A leucine on one helix of a bacterial periplasmic heavy metal sensor is the hub of this site: the starting nanobody gathers hydrophobic side chains from its CDR1 and CDR2 loops around it, with target lysines close by. Every structure and binding effect here is calculated, and only experiments could confirm them.

Target: MKPVKILTVVLLLVNFAFPATQEKYCSTHYYIVEPIKLMPILLKHYRELNLTPEQKEEIKKLIHTIKTKIIPLDKRINFLTEKVRRDMLTLDNKILVEGEMRVLANLKVERSLYNYICIQTLKRILTKSQFLKLLEIYKNQ

Starting nanobody: QLQLVESGGGLVQAGGSMRLSCAASRNILFYDVGWHRQAPGKQRELVAKIGFFSSYYADSVKGRFTISRDNTKNTVYLQMNSLKVEDTAVYYCAAFEDTQTDPYWGQGTQVTVSS

Backbone model:
Amino acid sequence: MKPVKILTVVLLLVNFAFPATQEKYCSTHYYIVEPIKLMPILLKHYRELNLTPEQKEEIKKLIHTIKTKIIPLDKRINFLTEKVRRDMLTLDNKILVEGEMRVLANLKVERSLYNYICIQTLKRILTKSQFLKLLEIYKNQ
Amino acid sequence: QLQLVESGGGLVQAGGSMRLSCAASRNILFYDVGWHRQAPGKQRELVAKIGFFSSYYADSVKGRFTISRDNTKNTVYLQMNSLKVEDTAVYYCAAFEDTQTDPYWGQGTQVTVSS
Repeated sequence: MKPVKILTVVLLLVNFAFPATQEKYCSTHYYIVEPIKLMPILLKHYRELNLTPEQKEEIKKLIHTIKTKIIPLDKRINFLTEKVRRDMLTLDNKILVEGEMRVLANLKVERSLYNYICIQTLKRILTKSQFLKLLEIYKNQ
Repeated sequence: QLQLVESGGGLVQAGGSMRLSCAASRNILFYDVGWHRQAPGKQRELVAKIGFFSSYYADSVKGRFTISRDNTKNTVYLQMNSLKVEDTAVYYCAAFEDTQTDPYWGQGTQVTVSS
């Protein structure tokens, strides 16, 4: 796992009682492009955004909705990754293995689109000034 | 999948303080996290819960206990001050995925308050 500033981000995101389980995989394990994770930044720094009660409720709903979609999707990605790896070693059939790889790639596209949906939904929930402040905080990480 | 490990329990004198830790195996930021306790012969009860924007405390601990989150360590804490003998219990960390599924539970840590 290499694309992240590993000393800083891993320590901030890592569960101390266990190895860095989030960082067991590179960003490309679930995504086709490195994700832009604004929600963790928002949850850590929300006091600076002066969120209204209505915005807080919409953000909670967004988190719940995204989680219900990505948890089963991540399980499918993990399962198919394992299957493709096994089939690469055991099948003498390039067409079948390629088909499985293309299905896996489409799942990762779908996963990346949930990151995009989260960003776009935050843009609708937040005022323009709040969203720009969020981006400023994100960029200074 | 999500694993929780409590630590920090032990023996403490009444009026004393103790801090419990709940370390999570994955990013706990997207979960409501609660501390529950169970004394011998009693039902498990919610003591404190930290949500995305707010915290809850049971009346019996309000003003004495503080729940907090350190996202850099993926850990939730329970600071317990002015401890009483009736605070003696096994304390469990729980992470709530939503209101419709069972939470993820830790194994628990014993807190014993002596008079």

That leucine is the target's Leu43, touched by the binder's Leu29, Phe30, Phe52 and Phe53. Each mutant is built on and compared with the template, meaning the best design so far. All mutations are in the binder.

## Mutant 1: positions 54, 98 and 101

The mutations are serine 54 to aspartate in CDR2, plus aspartate 98 to leucine and threonine 101 to glycine in CDR3. Of the old residues, only Asp98 has a steady partner, the target's His64.

Predicted binding is improved, and this becomes the template. In a shifted pose, Asp54 forms a salt bridge with target Lys60, while Leu98 and its neighbor Glu97 rest against target Ile71. Gly101 makes no lasting contact. The charge pair and the hydrophobic contact may both help, but their effects cannot be separated.

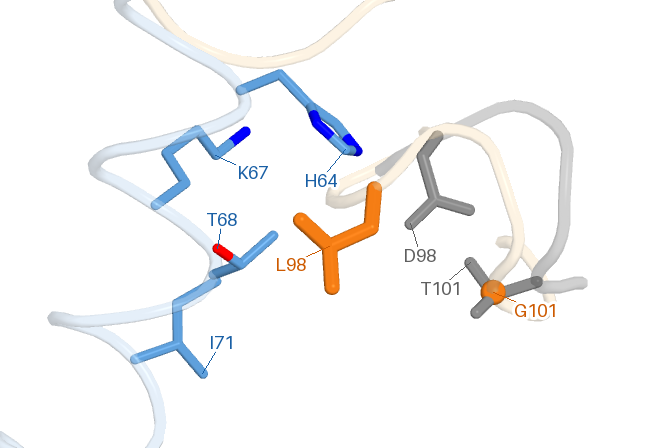
Aspartate 98 to leucine and threonine 101 to glycine, with old side chains gray, new ones orange, and target His64, Lys67, Thr68 and Ile71 blue. The close-ups each come from a single predicted structure, whose polar contacts are dashed; the text follows the consensus of the predictions, so the two can differ.

## Mutant 2: positions 30, 32 and 100

CDR1 takes phenylalanine 30 to leucine and aspartate 32 to glutamate, and CDR3 takes glutamine 100 to threonine. Phe30 lies against target Met39, Pro40, Leu43, Ile63 and Lys67, with a backbone hydrogen bond to that lysine. The others have no steady partner.

The modelled interface deteriorates sharply, leaving no reliable pose. Leucine may be a poor substitute for the broad, flat ring.

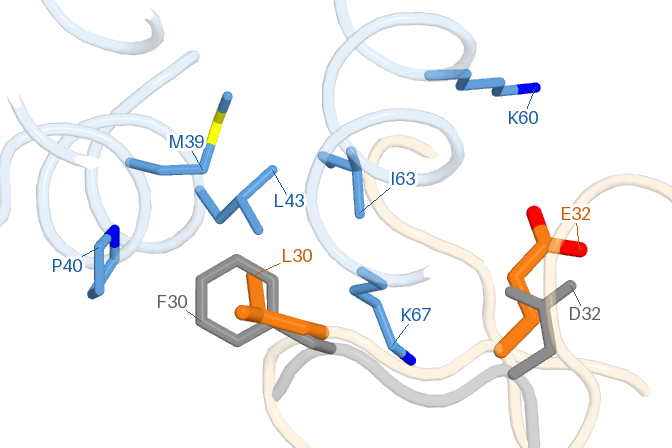
Phenylalanine 30 to leucine and aspartate 32 to glutamate, with target Met39, Pro40, Leu43 and Lys67.

## Mutant 3: positions 32 and 100

Aspartate 32 to glutamate and glutamine 100 to threonine now come without the Phe30 change. Neither old residue steadily touches the target.

Predicted binding is reduced, though less severely, which implicates Leu30 in the previous loss. The new side chains also lack steady contacts. Binder Leu98 and Thr99 meet target His64 and Lys67 respectively, but Phe30 and Glu97 lose their backbone hydrogen bonds to Lys67, and Glu97 leaves Ile71. The harm looks indirect, perhaps through loop shape.

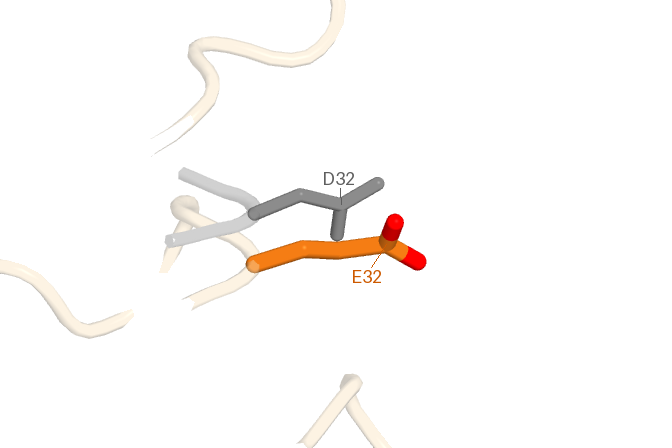
Aspartate 32 to glutamate, with no target residue near enough to draw.

## Mutant 4: positions 53 and 54

Here CDR2 receives phenylalanine 53 to tryptophan and aspartate 54 to glutamate. Phe53 nestles among target Leu42, Leu43, Tyr46, Leu51, Lys56, Ile59 and Lys60, and Asp54 pairs with Lys60.

The result is a large predicted loss, and the binder cannot be placed with confidence. Both side chains grow, so the indole may overfill the pocket, or the longer acid may misalign the salt bridge.

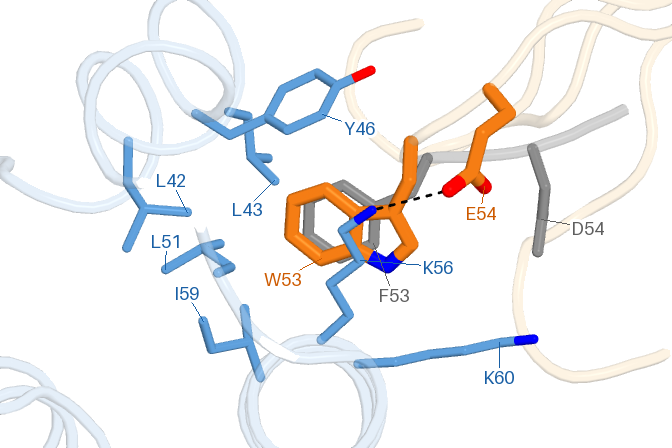
Phenylalanine 53 to tryptophan and aspartate 54 to glutamate, with target Leu43, Tyr46, Ile59 and Lys60.

## Mutant 5: positions 29, 30 and 53

This mutant combines leucine 29 to tryptophan, phenylalanine 30 to threonine and phenylalanine 53 to valine. Leu29 touches target Pro40, Leu43 and Lys44, and both phenylalanines also meet Leu43.

The combination is computed to be strongly unfavorable, with no trustworthy binding mode. Enlarging one side chain while shrinking two probably disrupts the cluster around Leu43.

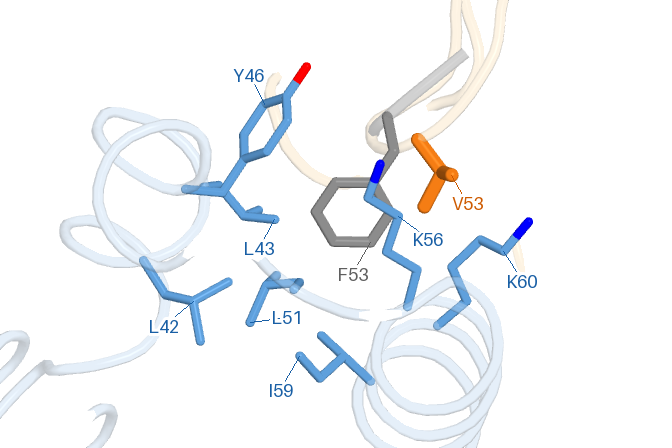
Phenylalanine 53 to valine, overlaid on the template's pose, with target Leu43, Tyr46, Leu51 and Ile59.

## Mutant 6: positions 32 and 99

Aspartate 32 to glutamate returns, alongside threonine 99 to glutamate in CDR3. Asp32 has no steady contact, and Thr99 only grazes target His64.

The modelled interface improves, and both mutations join the template. Each glutamate merely brushes His64, while binder Leu98 gains contact with target Thr68. Extra negative charge may suit this lysine-rich helix, but such light contacts do not fully explain the gain.

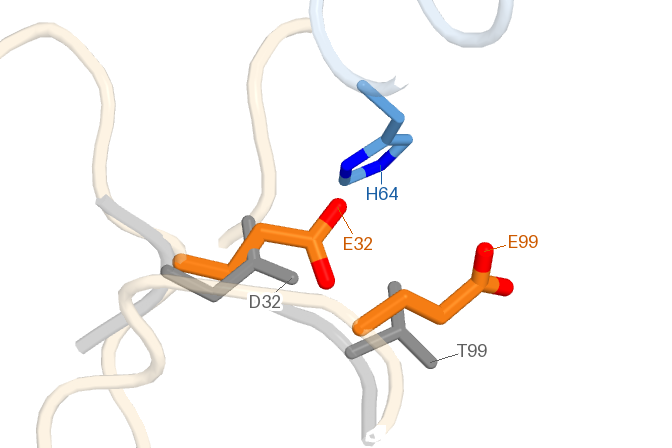
Threonine 99 to glutamate and aspartate 32 to glutamate, beside target His64.

## Mutant 7: positions 29 and 100

Leucine 29 to isoleucine is paired with glutamine 100 to threonine. Leu29 sits against target Pro40, Leu43 and Lys44, while Gln100 has no regular partner.

Predicted binding is greatly reduced. The pose moves and Ile29 misses Lys44. Binder Phe30 trades packing against target Lys67 for Ile63, and Glu97 loses its hold on Lys67 and Ile71. Branching nearer the backbone may fit poorly at position 29, although Thr100 could share the blame.

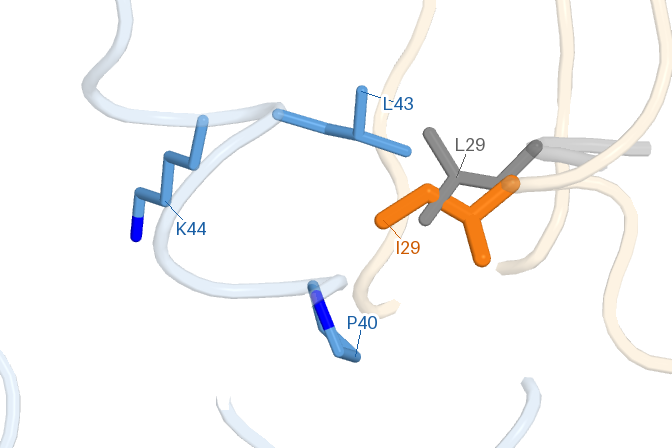
Leucine 29 to isoleucine, with target Pro40, Leu43 and Lys44.

## Mutant 8: positions 29 and 97

The mutations are leucine 29 to valine and, in CDR3, glutamate 97 to aspartate. Leu29 spans target Pro40, Leu43 and Lys44. Glu97 touches target Ile71 and makes a backbone hydrogen bond to Lys67.

A large predicted loss follows, with a shifted pose. Val29 falls short of Lys44, and Asp97 exchanges the old contacts for a salt bridge to Lys67. Binder Phe53 loses target Leu42, and Leu98 moves from Lys67 and Thr68 to His64. The new charge pair apparently cannot repay the disturbed packing.

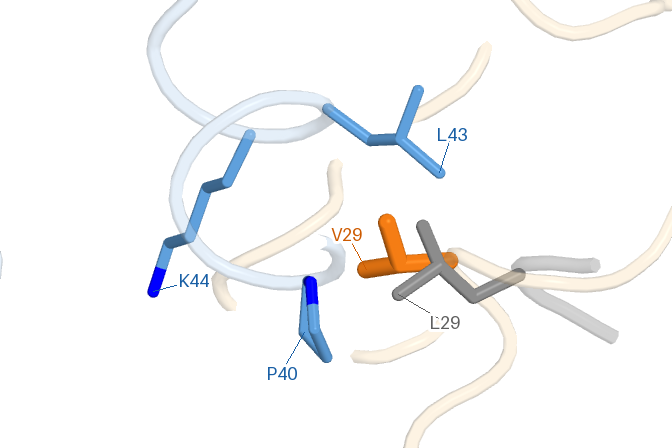
Leucine 29 to valine, with target Pro40, Leu43 and Lys44.

## Mutant 9: positions 30 and 100

Phenylalanine 30 to leucine and glutamine 100 to threonine are made on the current template. Here Phe30 covers target Met39, Pro40, Leu43 and Lys67, and Gln100 makes no steady contact.

The pair is computed to be highly unfavorable, and no dependable pose emerges. As in mutant 2, the missing ring is the likelier main cause.

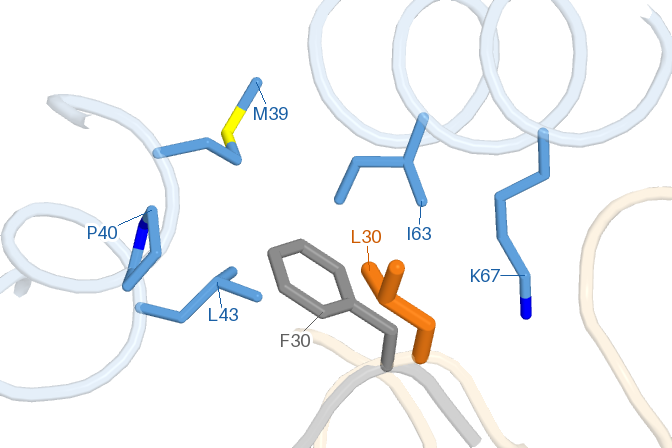
Phenylalanine 30 to leucine, overlaid on the template's pose, with target Met39, Pro40, Leu43 and Lys67.

## Mutant 10: positions 29 and 100

Leucine 29 to valine now accompanies glutamine 100 to threonine. Of the two old residues, only Leu29 engages the target, at Pro40, Leu43 and Lys44.

The modelled interface deteriorates badly. In the altered pose Val29 keeps only Pro40, while binder Phe53 loses target Leu42 and Glu97 loses Lys67 and Ile71. Both valine mutants miss Lys44, suggesting that leucine's reach matters.

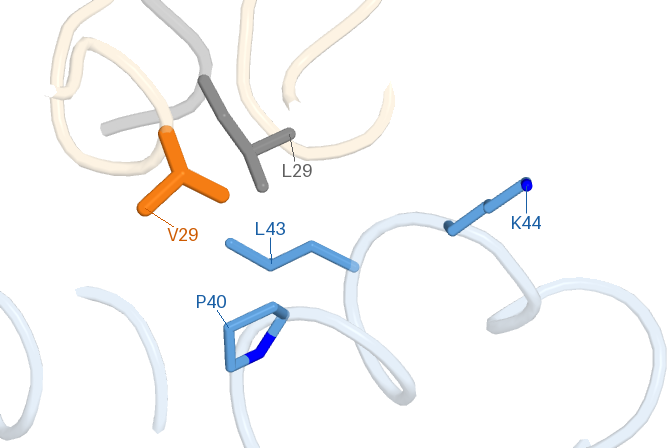
Leucine 29 to valine, shown beside target Pro40, Leu43 and Lys44.

## Mutant 11: positions 29 and 96

Leucine 29 to tyrosine comes with phenylalanine 96 to glutamate in CDR3. Leu29 occupies its patch by target Leu43, and Phe96 just skims target Lys67.

Predicted binding is reduced steeply, with no convincing placement of the binder. Tyrosine may be too bulky, or replacing Phe96 with a charged residue may unsettle CDR3.

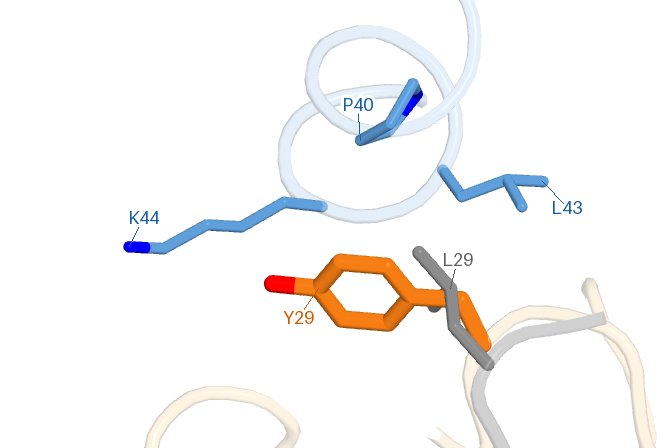
Leucine 29 to tyrosine, with target Pro40, Leu43 and Lys44.

## Mutant 12: positions 26 and 30

CDR1 receives arginine 26 to serine and phenylalanine 30 to glutamate. Arg26 has no steady partner, whereas Phe30 contacts target Met39, Pro40, Leu43 and Lys67.

The predicted loss is large. The binder shifts, and Glu30 retains the backbone hydrogen bond to Lys67 but none of the ring's packing. Binder Glu97 loses its bond to Lys67, and Leu98 leaves target Thr68. A carboxylate probably suits this largely nonpolar patch poorly.

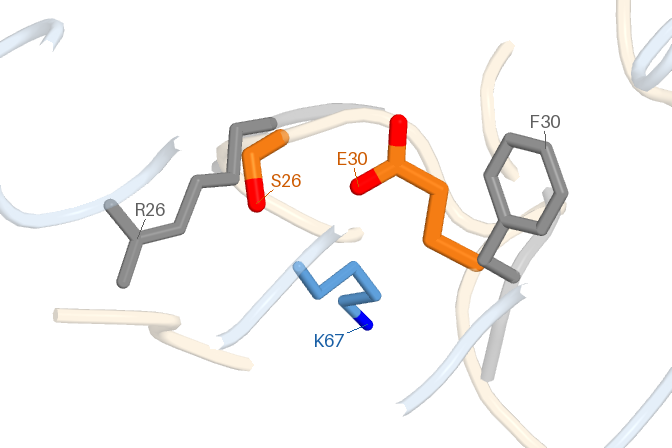
Phenylalanine 30 to glutamate and arginine 26 to serine, with the template overlaid on the new pose beside target Lys67.

## Mutant 13: positions 30, 97 and 100

This one joins phenylalanine 30 to leucine, glutamate 97 to aspartate and glutamine 100 to threonine. Phe30 and Glu97 both make backbone hydrogen bonds to target Lys67 alongside their packing, while Gln100 has no steady contact.

The modelled interface deteriorates severely and gives no credible pose. That matches the other Leu30 mutants, and Asp97 offers no rescue.

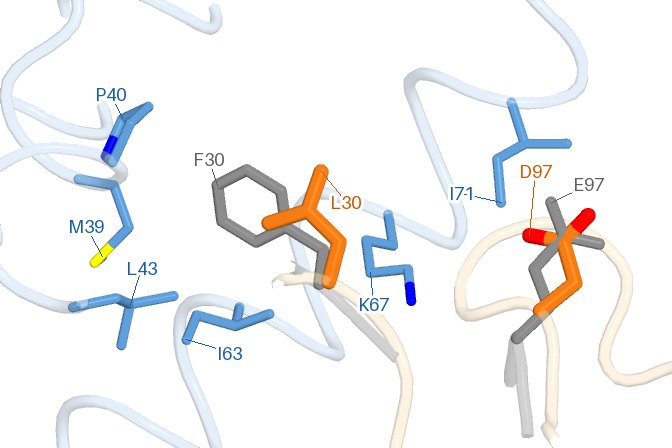
Phenylalanine 30 to leucine and glutamate 97 to aspartate, overlaid on the template's pose, with target Met39, Leu43, Lys67 and Ile71.

## Mutant 14: positions 26, 30 and 32

The mutations, all in CDR1, are arginine 26 to glutamine, phenylalanine 30 to threonine and glutamate 32 to methionine. Arg26 lacks a steady contact, Phe30 covers the patch by target Met39, and Glu32 grazes target His64.

The set is computed to be unfavorable. Thr30 loses the ring's packing but keeps the backbone bond to target Lys67 and adds another hydrogen bond to it. Gln26 brushes target Thr21, Met32 has no steady partner, and Leu98 loses target Thr68. The added bond may explain why this loss is milder than with other Phe30 replacements, though the accompanying mutations differ too.

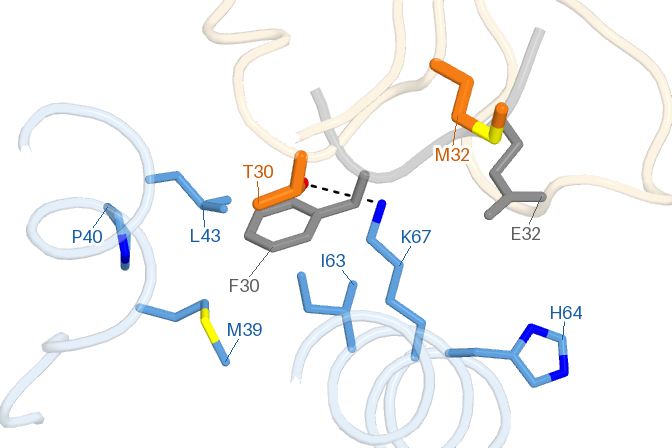
Phenylalanine 30 to threonine and glutamate 32 to methionine, with target Met39, Leu43, His64 and Lys67.

## Mutant 15: positions 29 and 52

Leucine 29 to asparagine is combined with phenylalanine 52 to isoleucine in CDR2. Leu29 meets target Pro40, Leu43 and Lys44, and Phe52 lies across target Leu43, Lys60, Ile63 and His64.

Predicted binding is much reduced, and the pose is unresolved. A polar amide and a smaller side chain plausibly strip hydrophobic cover from Leu43.

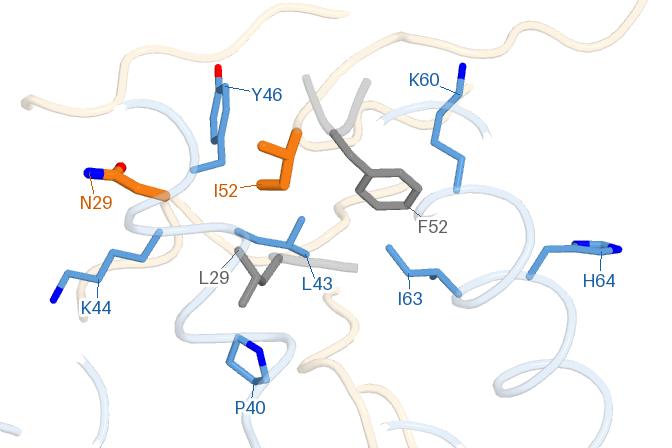
Phenylalanine 52 to isoleucine and leucine 29 to asparagine, with target Pro40, Leu43, Ile63 and His64.

## What the predictions favor

The best design is mutant 6, which carries Glu32, Asp54, Leu98, Glu99 and Gly101. Its predicted binding is greatly improved over the start, and its interface is modelled with moderate confidence.

Final nanobody: QLQLVESGGGLVQAGGSMRLSCAASRNILFYEVGWHRQAPGKQRELVAKIGFFDSYYADSVKGRFTISRDNTKNTVYLQMNSLKVEDTAVYYCAAFELEQGDPYWGQGTQVTVSS

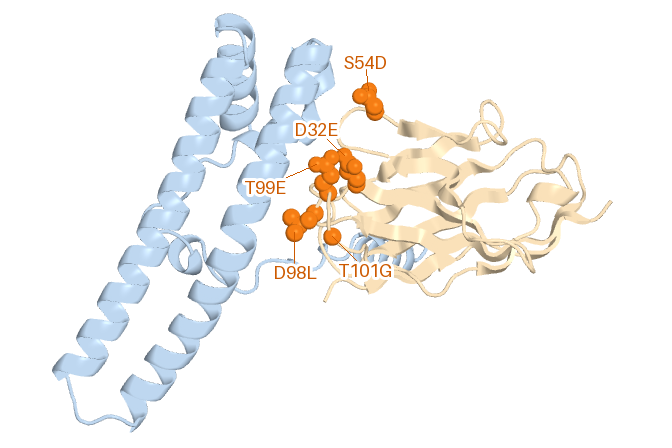
The final complex, with the target pale blue, the binder pale orange, and side chains that differ from the start as orange spheres.

The predictions favor a closely fitted hydrophobic core around target Leu43, made of leucine at binder position 29 and phenylalanines at 30, 52 and 53. Beside it, they favor Glu97 and Leu98 against target Ile71, backbone hydrogen bonds from Phe30 and Glu97 to target Lys67, and acidic side chains near target Lys60 and His64. Both predicted gains come from this rim, with the core residues left as they are.

Since the mutations always come in groups, individual assignments remain inferences. With that caution, the models argue against bulky, polar or beta-branched residues at 29, against replacing any core phenylalanine, and against shortening Glu97. Threonine at 100 is also best avoided, as it appears only in mutants with reduced predicted binding.